This is a computational look at an antibody Fv, a paired VH and VL, against a DUF86 domain-containing protein from the Bacteroidota/Chlorobiota group. DUF marks a domain of unknown function, and the sequence used may be only one domain of the protein. Every structure and every outcome below was computed; nothing was measured in an assay, and whether any of these designs really binds is unknown.

Target sequence: MPGNDIVLHKFQIIHESILIILDRFKVVKNPDDFMLTPDGVMRLDSIAIRLQSIGESIKKIYKYRPELLKNYNEINWQEIIKFRDFISHNYEIINPEVVFNTCKNELPVLKTTIEKIIKENF

Starting design: VH: QVQLQESGPGLVKPSETLSLTCTVSGGSLRRSRWSWVRQPPGKGLEWIGYIYIDGDTNYNPSLKSRLTISVDMSKSQFSLTLSSATAADTAVYYCARYEFRMSSKFTIYWGQGTLVTVSS VL: DIVMTQSPLSLPVTPGEPASISCRSSQSPLHKRSQLLFAWYLQKPGQSPQLLIYLLSIRASGVPDRFSGSGSGTDFTLKISRVEAEDVGVYYCMQRFNGTFTFGQGTRLEIK

Residues are numbered sequentially along each chain; H: and L: mark the binder's heavy and light chains, and residues without a prefix belong to the target.

The site is mostly helical, with a loop running through Tyr91 to Asn95. The light chain covered a patch around Asp32, Met35, Leu36, Pro38 and Val41, which is largely greasy but has acidic Asp32 and Asp45 at hand. The heavy chain faced a more charged surface: Glu79, Glu97 and Glu106, with Lys104 among them and Phe83, Phe86 and Phe100 offering aromatic faces.

In the starting model, H:Arg30, H:Arg31 and H:Arg33 in CDR-H1 formed salt bridges with the glutamates, while H:Asp54 and H:Asp56 in CDR-H2 paired with Lys104. H:Tyr52 lay against Phe100 and Lys104, and H:Phe100 and H:Met102 in CDR-H3 filled the space nearby. On the light chain, L:Leu37 and L:Phe97 covered the greasy patch, and L:Arg96 made salt bridges with Asp32 and Glu97.

The first variant, L:Ser34Trp/L:Arg96Pro/L:Gly99Ser, was predicted to bind far worse than the parent, which stayed in place. In the parent, L:Ser34 hydrogen-bonded to Met35, L:Arg96 paired with Asp32 and Glu97, and the backbone of L:Gly99 hydrogen-bonded to Asn30 and Asp32. The variant gave no binding arrangement reliable enough to interpret. Replacing a small residue with bulky tryptophan while removing a positive charge probably disturbed this corner, but the three effects cannot be separated.

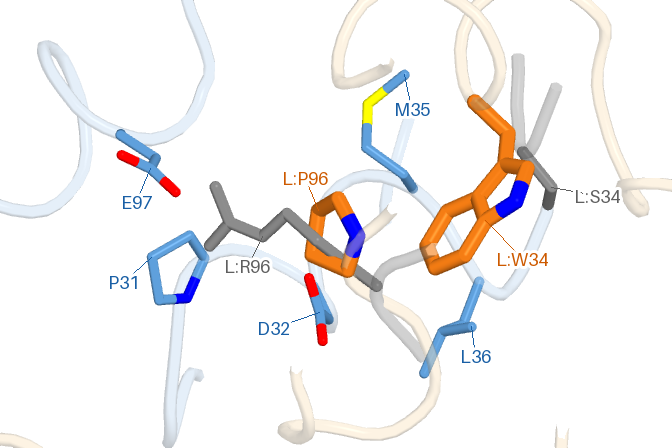
Close-up of L:Ser34Trp and L:Arg96Pro with the old side chains in gray, the new ones in orange, and target residues Pro31, Asp32, Met35, Leu36 and Glu97 in blue. Here and below, any dashes link polar atoms that lie close in one sampled model; a bond that most other predictions lack is treated as absent in the text.

Next came H:Arg33Thr/L:His31Phe/L:Asn98Leu, which scored far below the unchanged parent. H:Arg33 had formed a salt bridge with Glu97; H:Thr33 made only slight contact with Asn101. L:Phe31 still lay against Thr37 and Pro38 and added Leu36, though it gave up Val41, and L:Leu98 kept its backbone hydrogen bond to Asp32 while touching Leu36. The lost charge pairing at Glu97 is a plausible cause, since the light-chain contacts largely survived, but no variant isolated it.

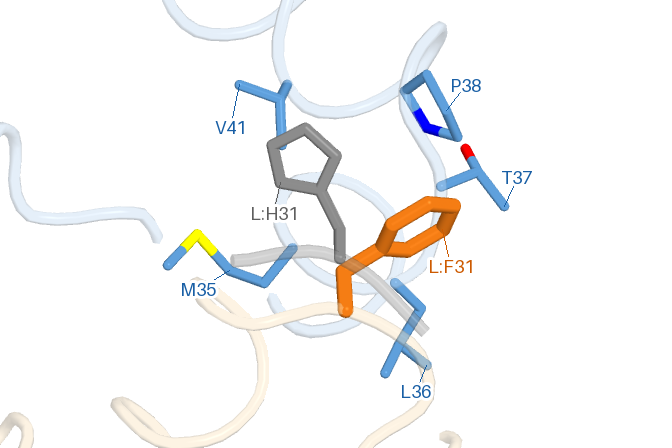
Close-up of L:His31Phe beside target residues Met35, Leu36, Thr37, Pro38 and Val41.

H:Ser103Asp/L:Tyr54Gln was computed to be neither better nor worse than the parent, so neither substitution was kept. H:Ser103 had no lasting contact with the target, whereas H:Asp103 lay against Phe86. L:Tyr54, a framework residue, only grazed Asn95, and glutamine did the same. A carboxylate probably gains little from an aromatic face, which would fit the flat result.

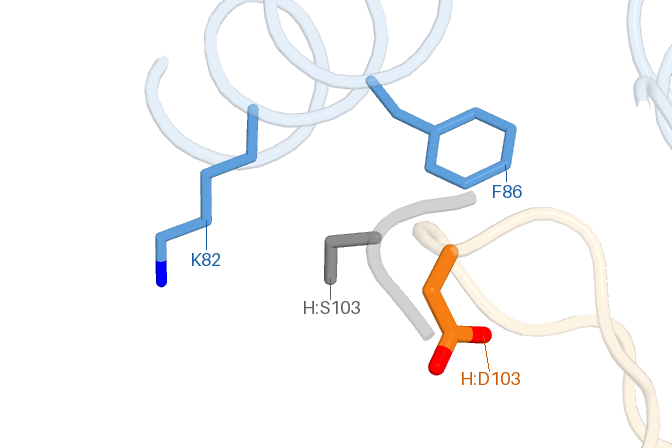
Close-up of H:Ser103Asp beside target residues Lys82 and Phe86.

H:Arg31Gly/H:Tyr50Trp/H:Asp56Gly was predicted to bind worse, and the parent stood. H:Arg31 had bridged Glu79 and Glu106, but H:Gly31 was left with slight contacts to Asn101 and Asn105. H:Asp56 had paired with Lys104, and glycine there held no steady contact. H:Trp50 did settle against Asn30, which H:Tyr50 had only brushed. Two charged side chains were lost from a charged surface, a likely reason for the decline, although their shares are unknown.

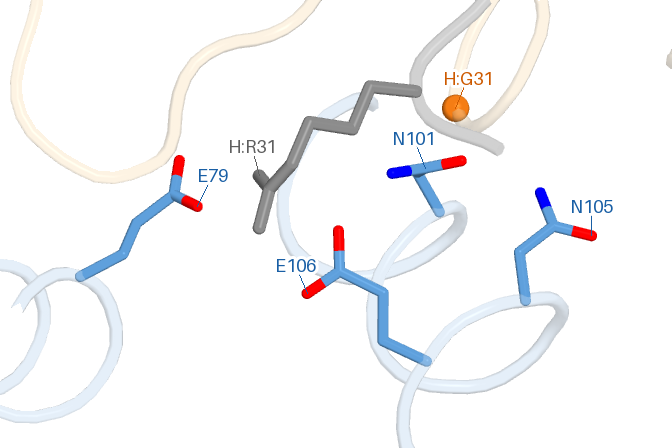
Close-up of H:Arg31Gly beside target residues Glu79, Asn101, Asn105 and Glu106.

The variant H:Asp54Tyr/H:Phe100Gln also scored below the parent, which was retained. H:Asp54 had formed a salt bridge with Lys104; H:Tyr54 made only light contact with Lys104 and Asn105. H:Gln100 kept Asn101 and reached Val98, but lost the contact H:Phe100 had made with Glu97. Nearby, H:Tyr52 and H:Asp56 also lost their packing against Lys104. Removing the negative charge opposite that lysine may explain part of the loss, with the glutamine's contribution unresolved.

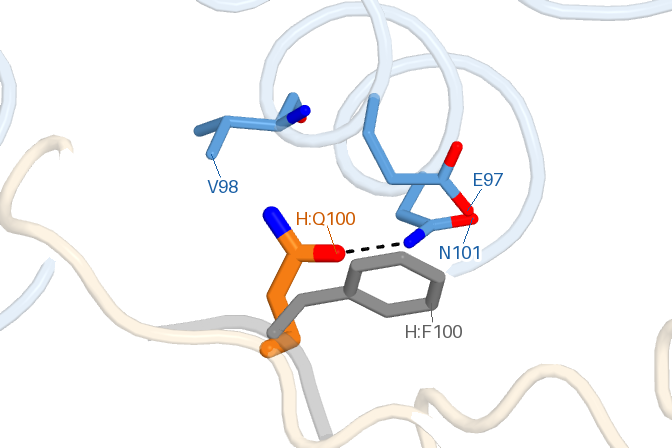
Close-up of H:Phe100Gln beside target residues Glu97, Val98 and Asn101.

With H:Phe100Ile/L:Phe97Met, the prediction was essentially level with the parent, and neither substitution was carried forward. H:Ile100 preserved the contacts with Glu97 and Asn101 and added Val98. L:Met97 stayed against Leu36, just as L:Phe97 had. Both replacements are nonpolar and still sizeable, which probably let them stand in for the aromatic rings.

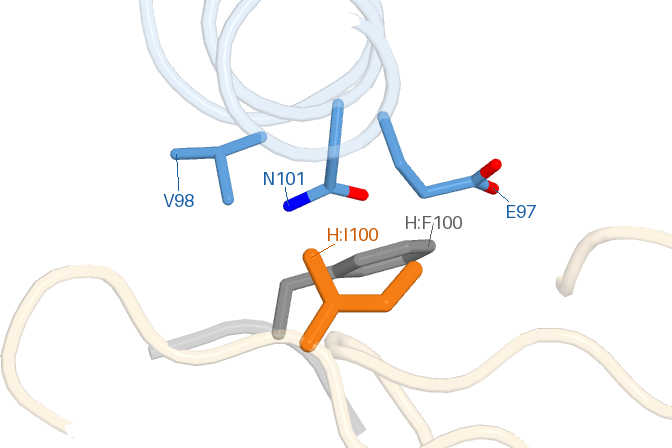
Close-up of H:Phe100Ile beside target residues Glu97, Val98 and Asn101.

L:His31Leu/L:Asn98Arg was predicted to bind better than the parent, and both substitutions were carried forward. L:His31 had touched Thr37, Pro38 and Val41; L:Leu31 kept the first two and exchanged Val41 for Leu36, which neighboring L:Leu30 now touched as well. L:Arg98 retained the backbone hydrogen bond to Asp32, with no new side-chain contact evident. A nonpolar leucine plausibly suits Leu36 and Pro38 better than histidine does, but the gain belongs to the pair as tested.

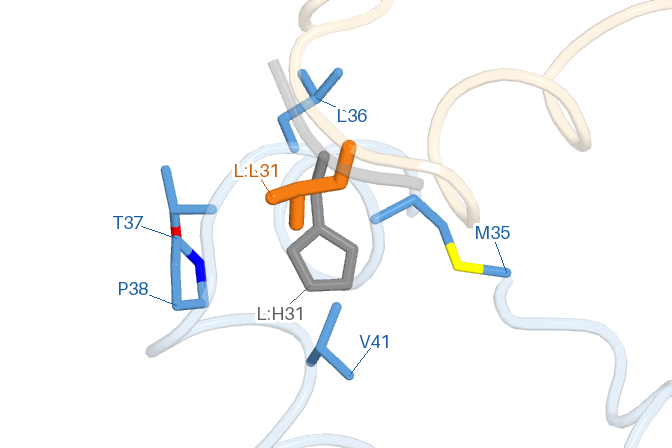
Close-up of L:His31Leu beside target residues Met35, Leu36, Thr37, Pro38 and Val41.

Against this new parent, H:Arg30Tyr/H:Arg31Asn came out about equal and was not adopted. H:Arg30 had made a backbone hydrogen bond to Asn101 and packed against Asn105; H:Tyr30 only skimmed Asn105. H:Arg31 had contacted Glu79 and Glu106, with a salt bridge to Glu79, while H:Asn31 kept only Glu106. These losses would suggest a penalty, so the contacts do not explain why the result held level.

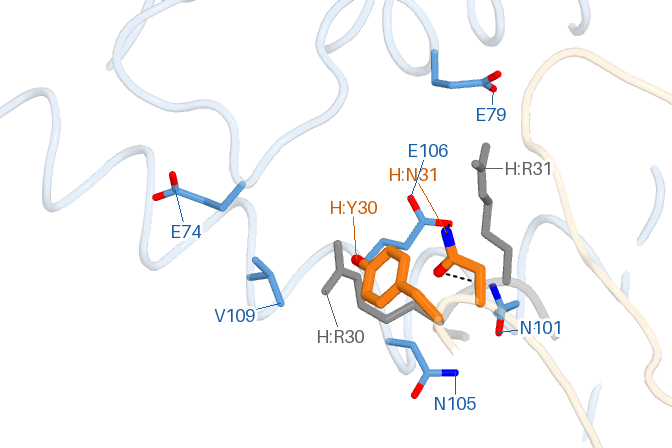
Close-up of H:Arg31Asn and H:Arg30Tyr beside target residues Glu74, Glu79, Asn101, Asn105, Glu106 and Val109.

H:Arg101Lys/H:Ser104Asp/L:Arg98Glu likewise scored close to the parent, which remained unchanged. H:Lys101 kept a faint contact with Val98 and added one with Glu79. H:Asp104 lay against Phe86, which H:Ser104 had only grazed. L:Glu98 lost the backbone hydrogen bond to Asp32 but touched Leu36, and H:Met102 gained contacts with Glu79 and Ile80. Small gains may have offset the lost hydrogen bond.

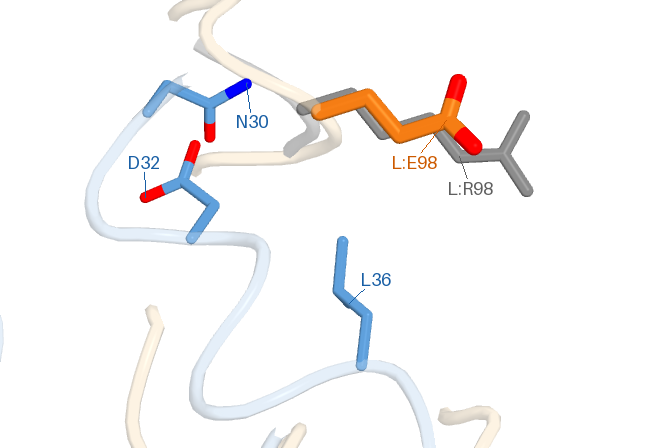
Close-up of L:Arg98Glu beside target residues Asn30, Asp32 and Leu36.

L:Leu37His/L:Arg98Tyr was computed to be strongly unfavorable, leaving the parent as it was. L:Leu37 had nestled against Asp32, Met35 and Leu36. L:His37 gained a hydrogen bond to Asp32 and kept Met35, but no longer covered Leu36. L:Tyr98 retained its backbone hydrogen bond to Asp32 and added contact with Leu36. Histidine's polarity is probably a poor match for the greasy patch, though the tyrosine may have contributed too.

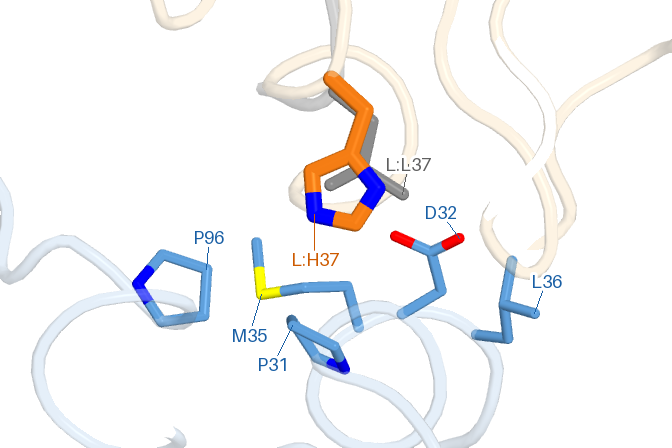
Close-up of L:Leu37His beside target residues Pro31, Asp32, Met35, Leu36 and Pro96.

For H:Tyr52Ser/L:Arg98Tyr, the prediction was again far worse than the parent, and neither substitution was kept. H:Tyr52 had lain across Phe100 and Lys104, while L:Arg98 had held Asp32 through its backbone. The variant's modelled placement was too uncertain to read contacts from. Serine is much smaller than tyrosine and lacks its ring, so a gap beside Phe100 is a reasonable suspicion.

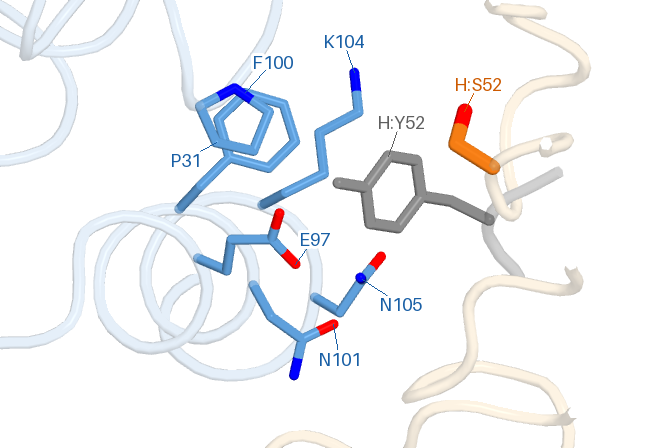
Close-up of H:Tyr52Ser beside target residues Pro31, Glu97, Phe100, Asn101, Lys104 and Asn105.

L:Arg33Tyr/L:Phe97Leu/L:Arg98Asn was predicted to bind worse, so the parent carried on. L:Tyr33 still packed against Met35 and Val41 but could not replace the arginine's salt bridge with Asp45. L:Leu97 held its place on Leu36, and L:Asn98 kept the backbone hydrogen bond to Asp32. L:Leu30 and L:Leu37 both lost contact with Leu36. The missing positive charge near Asp45 may have contributed, but three substitutions were involved.

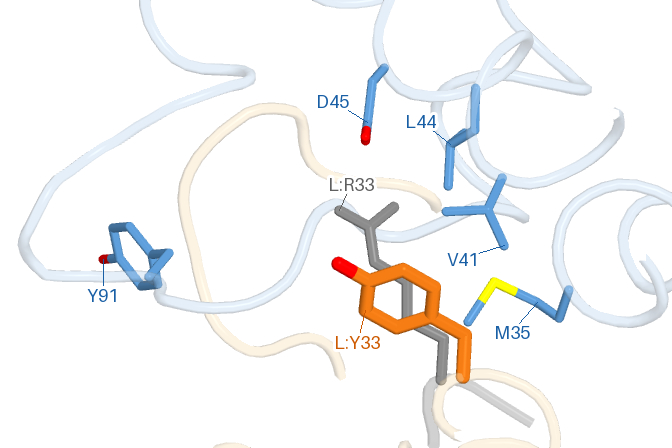
Close-up of L:Arg33Tyr beside target residues Met35, Val41, Leu44, Asp45 and Tyr91.

H:Tyr52His/L:Leu31Pro scored far below the parent, which was kept. H:His52 only brushed Phe100 and lost Lys104, where H:Asp56 also lost its packing. L:Pro31 retained Leu36, Thr37 and Pro38 and even added Met35, yet L:Leu30 lost Leu36 and L:Leu37 lost Asp32. The smaller histidine ring probably covers less of the surface than tyrosine, although proline's effect on the light-chain loop cannot be excluded.

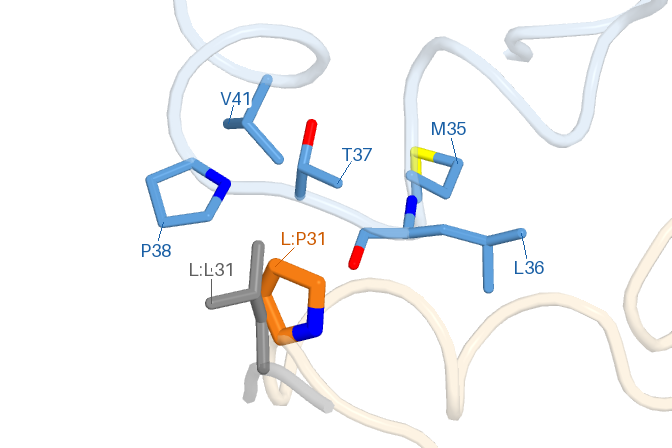
Close-up of L:Leu31Pro beside target residues Met35, Leu36, Thr37, Pro38 and Val41.

H:Met102Leu/L:Leu37Phe/L:Ile58Asn was computed to be unfavorable, and the parent was retained. H:Leu102 kept Phe83 and added Glu79. L:Phe37 touched Pro31, Asp32, Met35 and Pro96 but lost Leu36, while L:Asn58 gave up the contact L:Ile58 had made with Ile93. L:Gly99 also lost its backbone hydrogen bond to Asn30. Swapping a greasy side chain for a polar one beside Ile93 is one plausible cost among several.

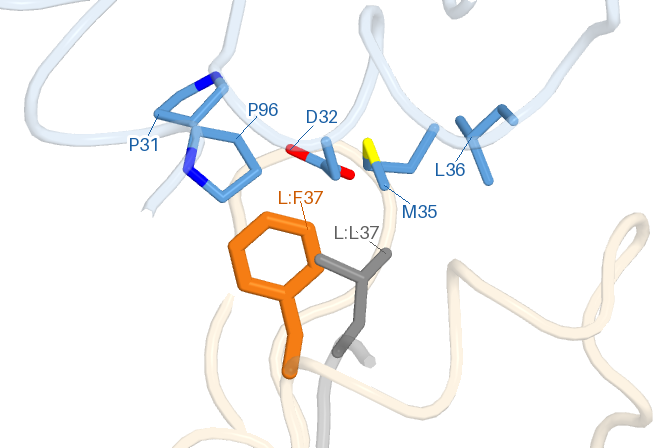
Close-up of L:Leu37Phe beside target residues Pro31, Asp32, Met35, Leu36 and Pro96.

H:Ser104Asn/H:Phe106Thr/L:Lys32Leu was predicted to bind better than the parent, and all three substitutions were adopted. H:Ser104 had only grazed Phe86; H:Asn104 packed against Phe86, Ile94 and Asn95, with side-chain hydrogen bonds to the backbone of Ile93 and Asn95 and a backbone hydrogen bond to Asn95. H:Phe106 had barely met Asn95, whereas H:Thr106 hydrogen-bonded to Asn95 and Glu97. L:Lys32 and L:Leu32 both lacked steady target contact. The new polar contacts in CDR-H3 are the likeliest source of the gain, though the substitutions were not tested separately.

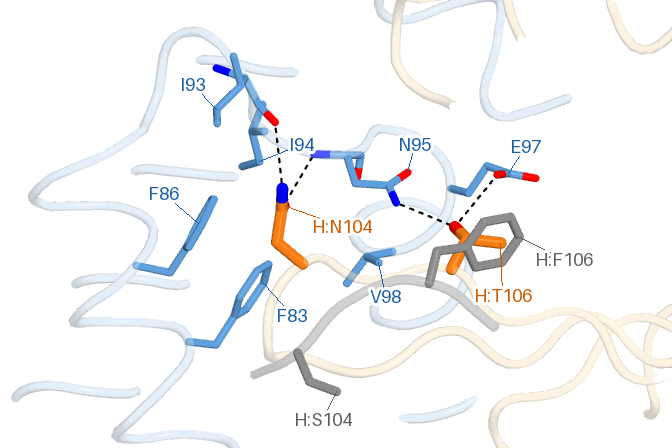
Close-up of H:Ser104Asn and H:Phe106Thr, with the old binder laid onto the new pose, beside target residues Phe83, Phe86, Ile93, Ile94, Asn95, Glu97 and Val98.

This last variant was the overall best, predicted to bind far better than the starting design. It combined L:His31Leu, L:Asn98Arg, H:Ser104Asn, H:Phe106Thr and L:Lys32Leu.

Final design: VH: QVQLQESGPGLVKPSETLSLTCTVSGGSLRRSRWSWVRQPPGKGLEWIGYIYIDGDTNYNPSLKSRLTISVDMSKSQFSLTLSSATAADTAVYYCARYEFRMSNKTTIYWGQGTLVTVSS VL: DIVMTQSPLSLPVTPGEPASISCRSSQSPLLLRSQLLFAWYLQKPGQSPQLLIYLLSIRASGVPDRFSGSGSGTDFTLKISRVEAEDVGVYYCMQRFRGTFTFGQGTRLEIK

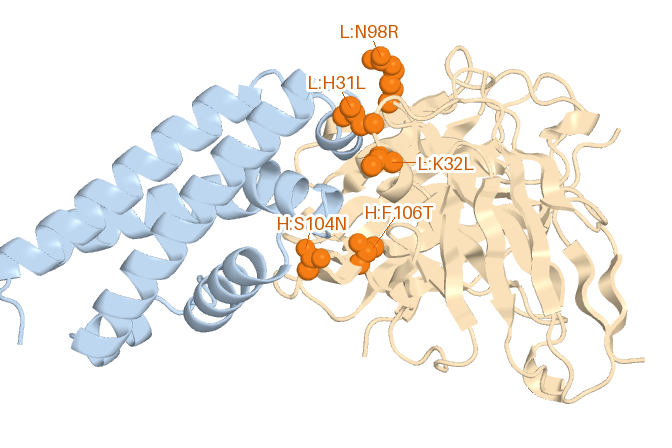
The whole final complex, with the target in pale blue, the binder in pale orange, and the side chains that differ from the start shown as orange spheres.

Taken together, the predictions favor a binder that matches two different surfaces. Over the greasy light-chain patch, they favor leucine at L:37: histidine and phenylalanine both appeared in losing combinations. Leucine at L:31 belonged to a winning pair, while a sizeable nonpolar residue at L:97 seems sufficient. Nearby, L:Ser34, L:Arg96 and L:Gly99 are best left alone, because changing them together was predicted to be very costly. L:Arg33 also looks worth keeping, although the final model shows it packing against Met35, Val41 and Tyr91 without the earlier salt bridge to Asp45.

On the heavy chain, the predictions favor arginine at H:33 facing Glu97, and aspartates at H:54 and H:56 facing Lys104. Tyrosine at H:52 looks especially valuable, since both serine and histidine appeared in variants that fell far behind. H:100 appears to want a nonpolar side chain: isoleucine was tolerated, while glutamine was in a losing pair. H:30 and H:31 are more forgiving, as tyrosine and asparagine together cost nothing appreciable. Near Asn95, small polar residues at H:104 and H:106 look promising, with asparagine and threonine supplying hydrogen bonds in the best model.

The changes to avoid are those that strip charge from the glutamate and lysine contacts, shrink H:Tyr52, or put polar groups against the greasy patch. L:98 is harder to judge: arginine was in a winning pair and glutamate in a neutral variant, while tyrosine appeared only in two poor combinations, each with another suspect substitution. Most of these lessons come from grouped changes, so single substitutions would be the clearest way to test them.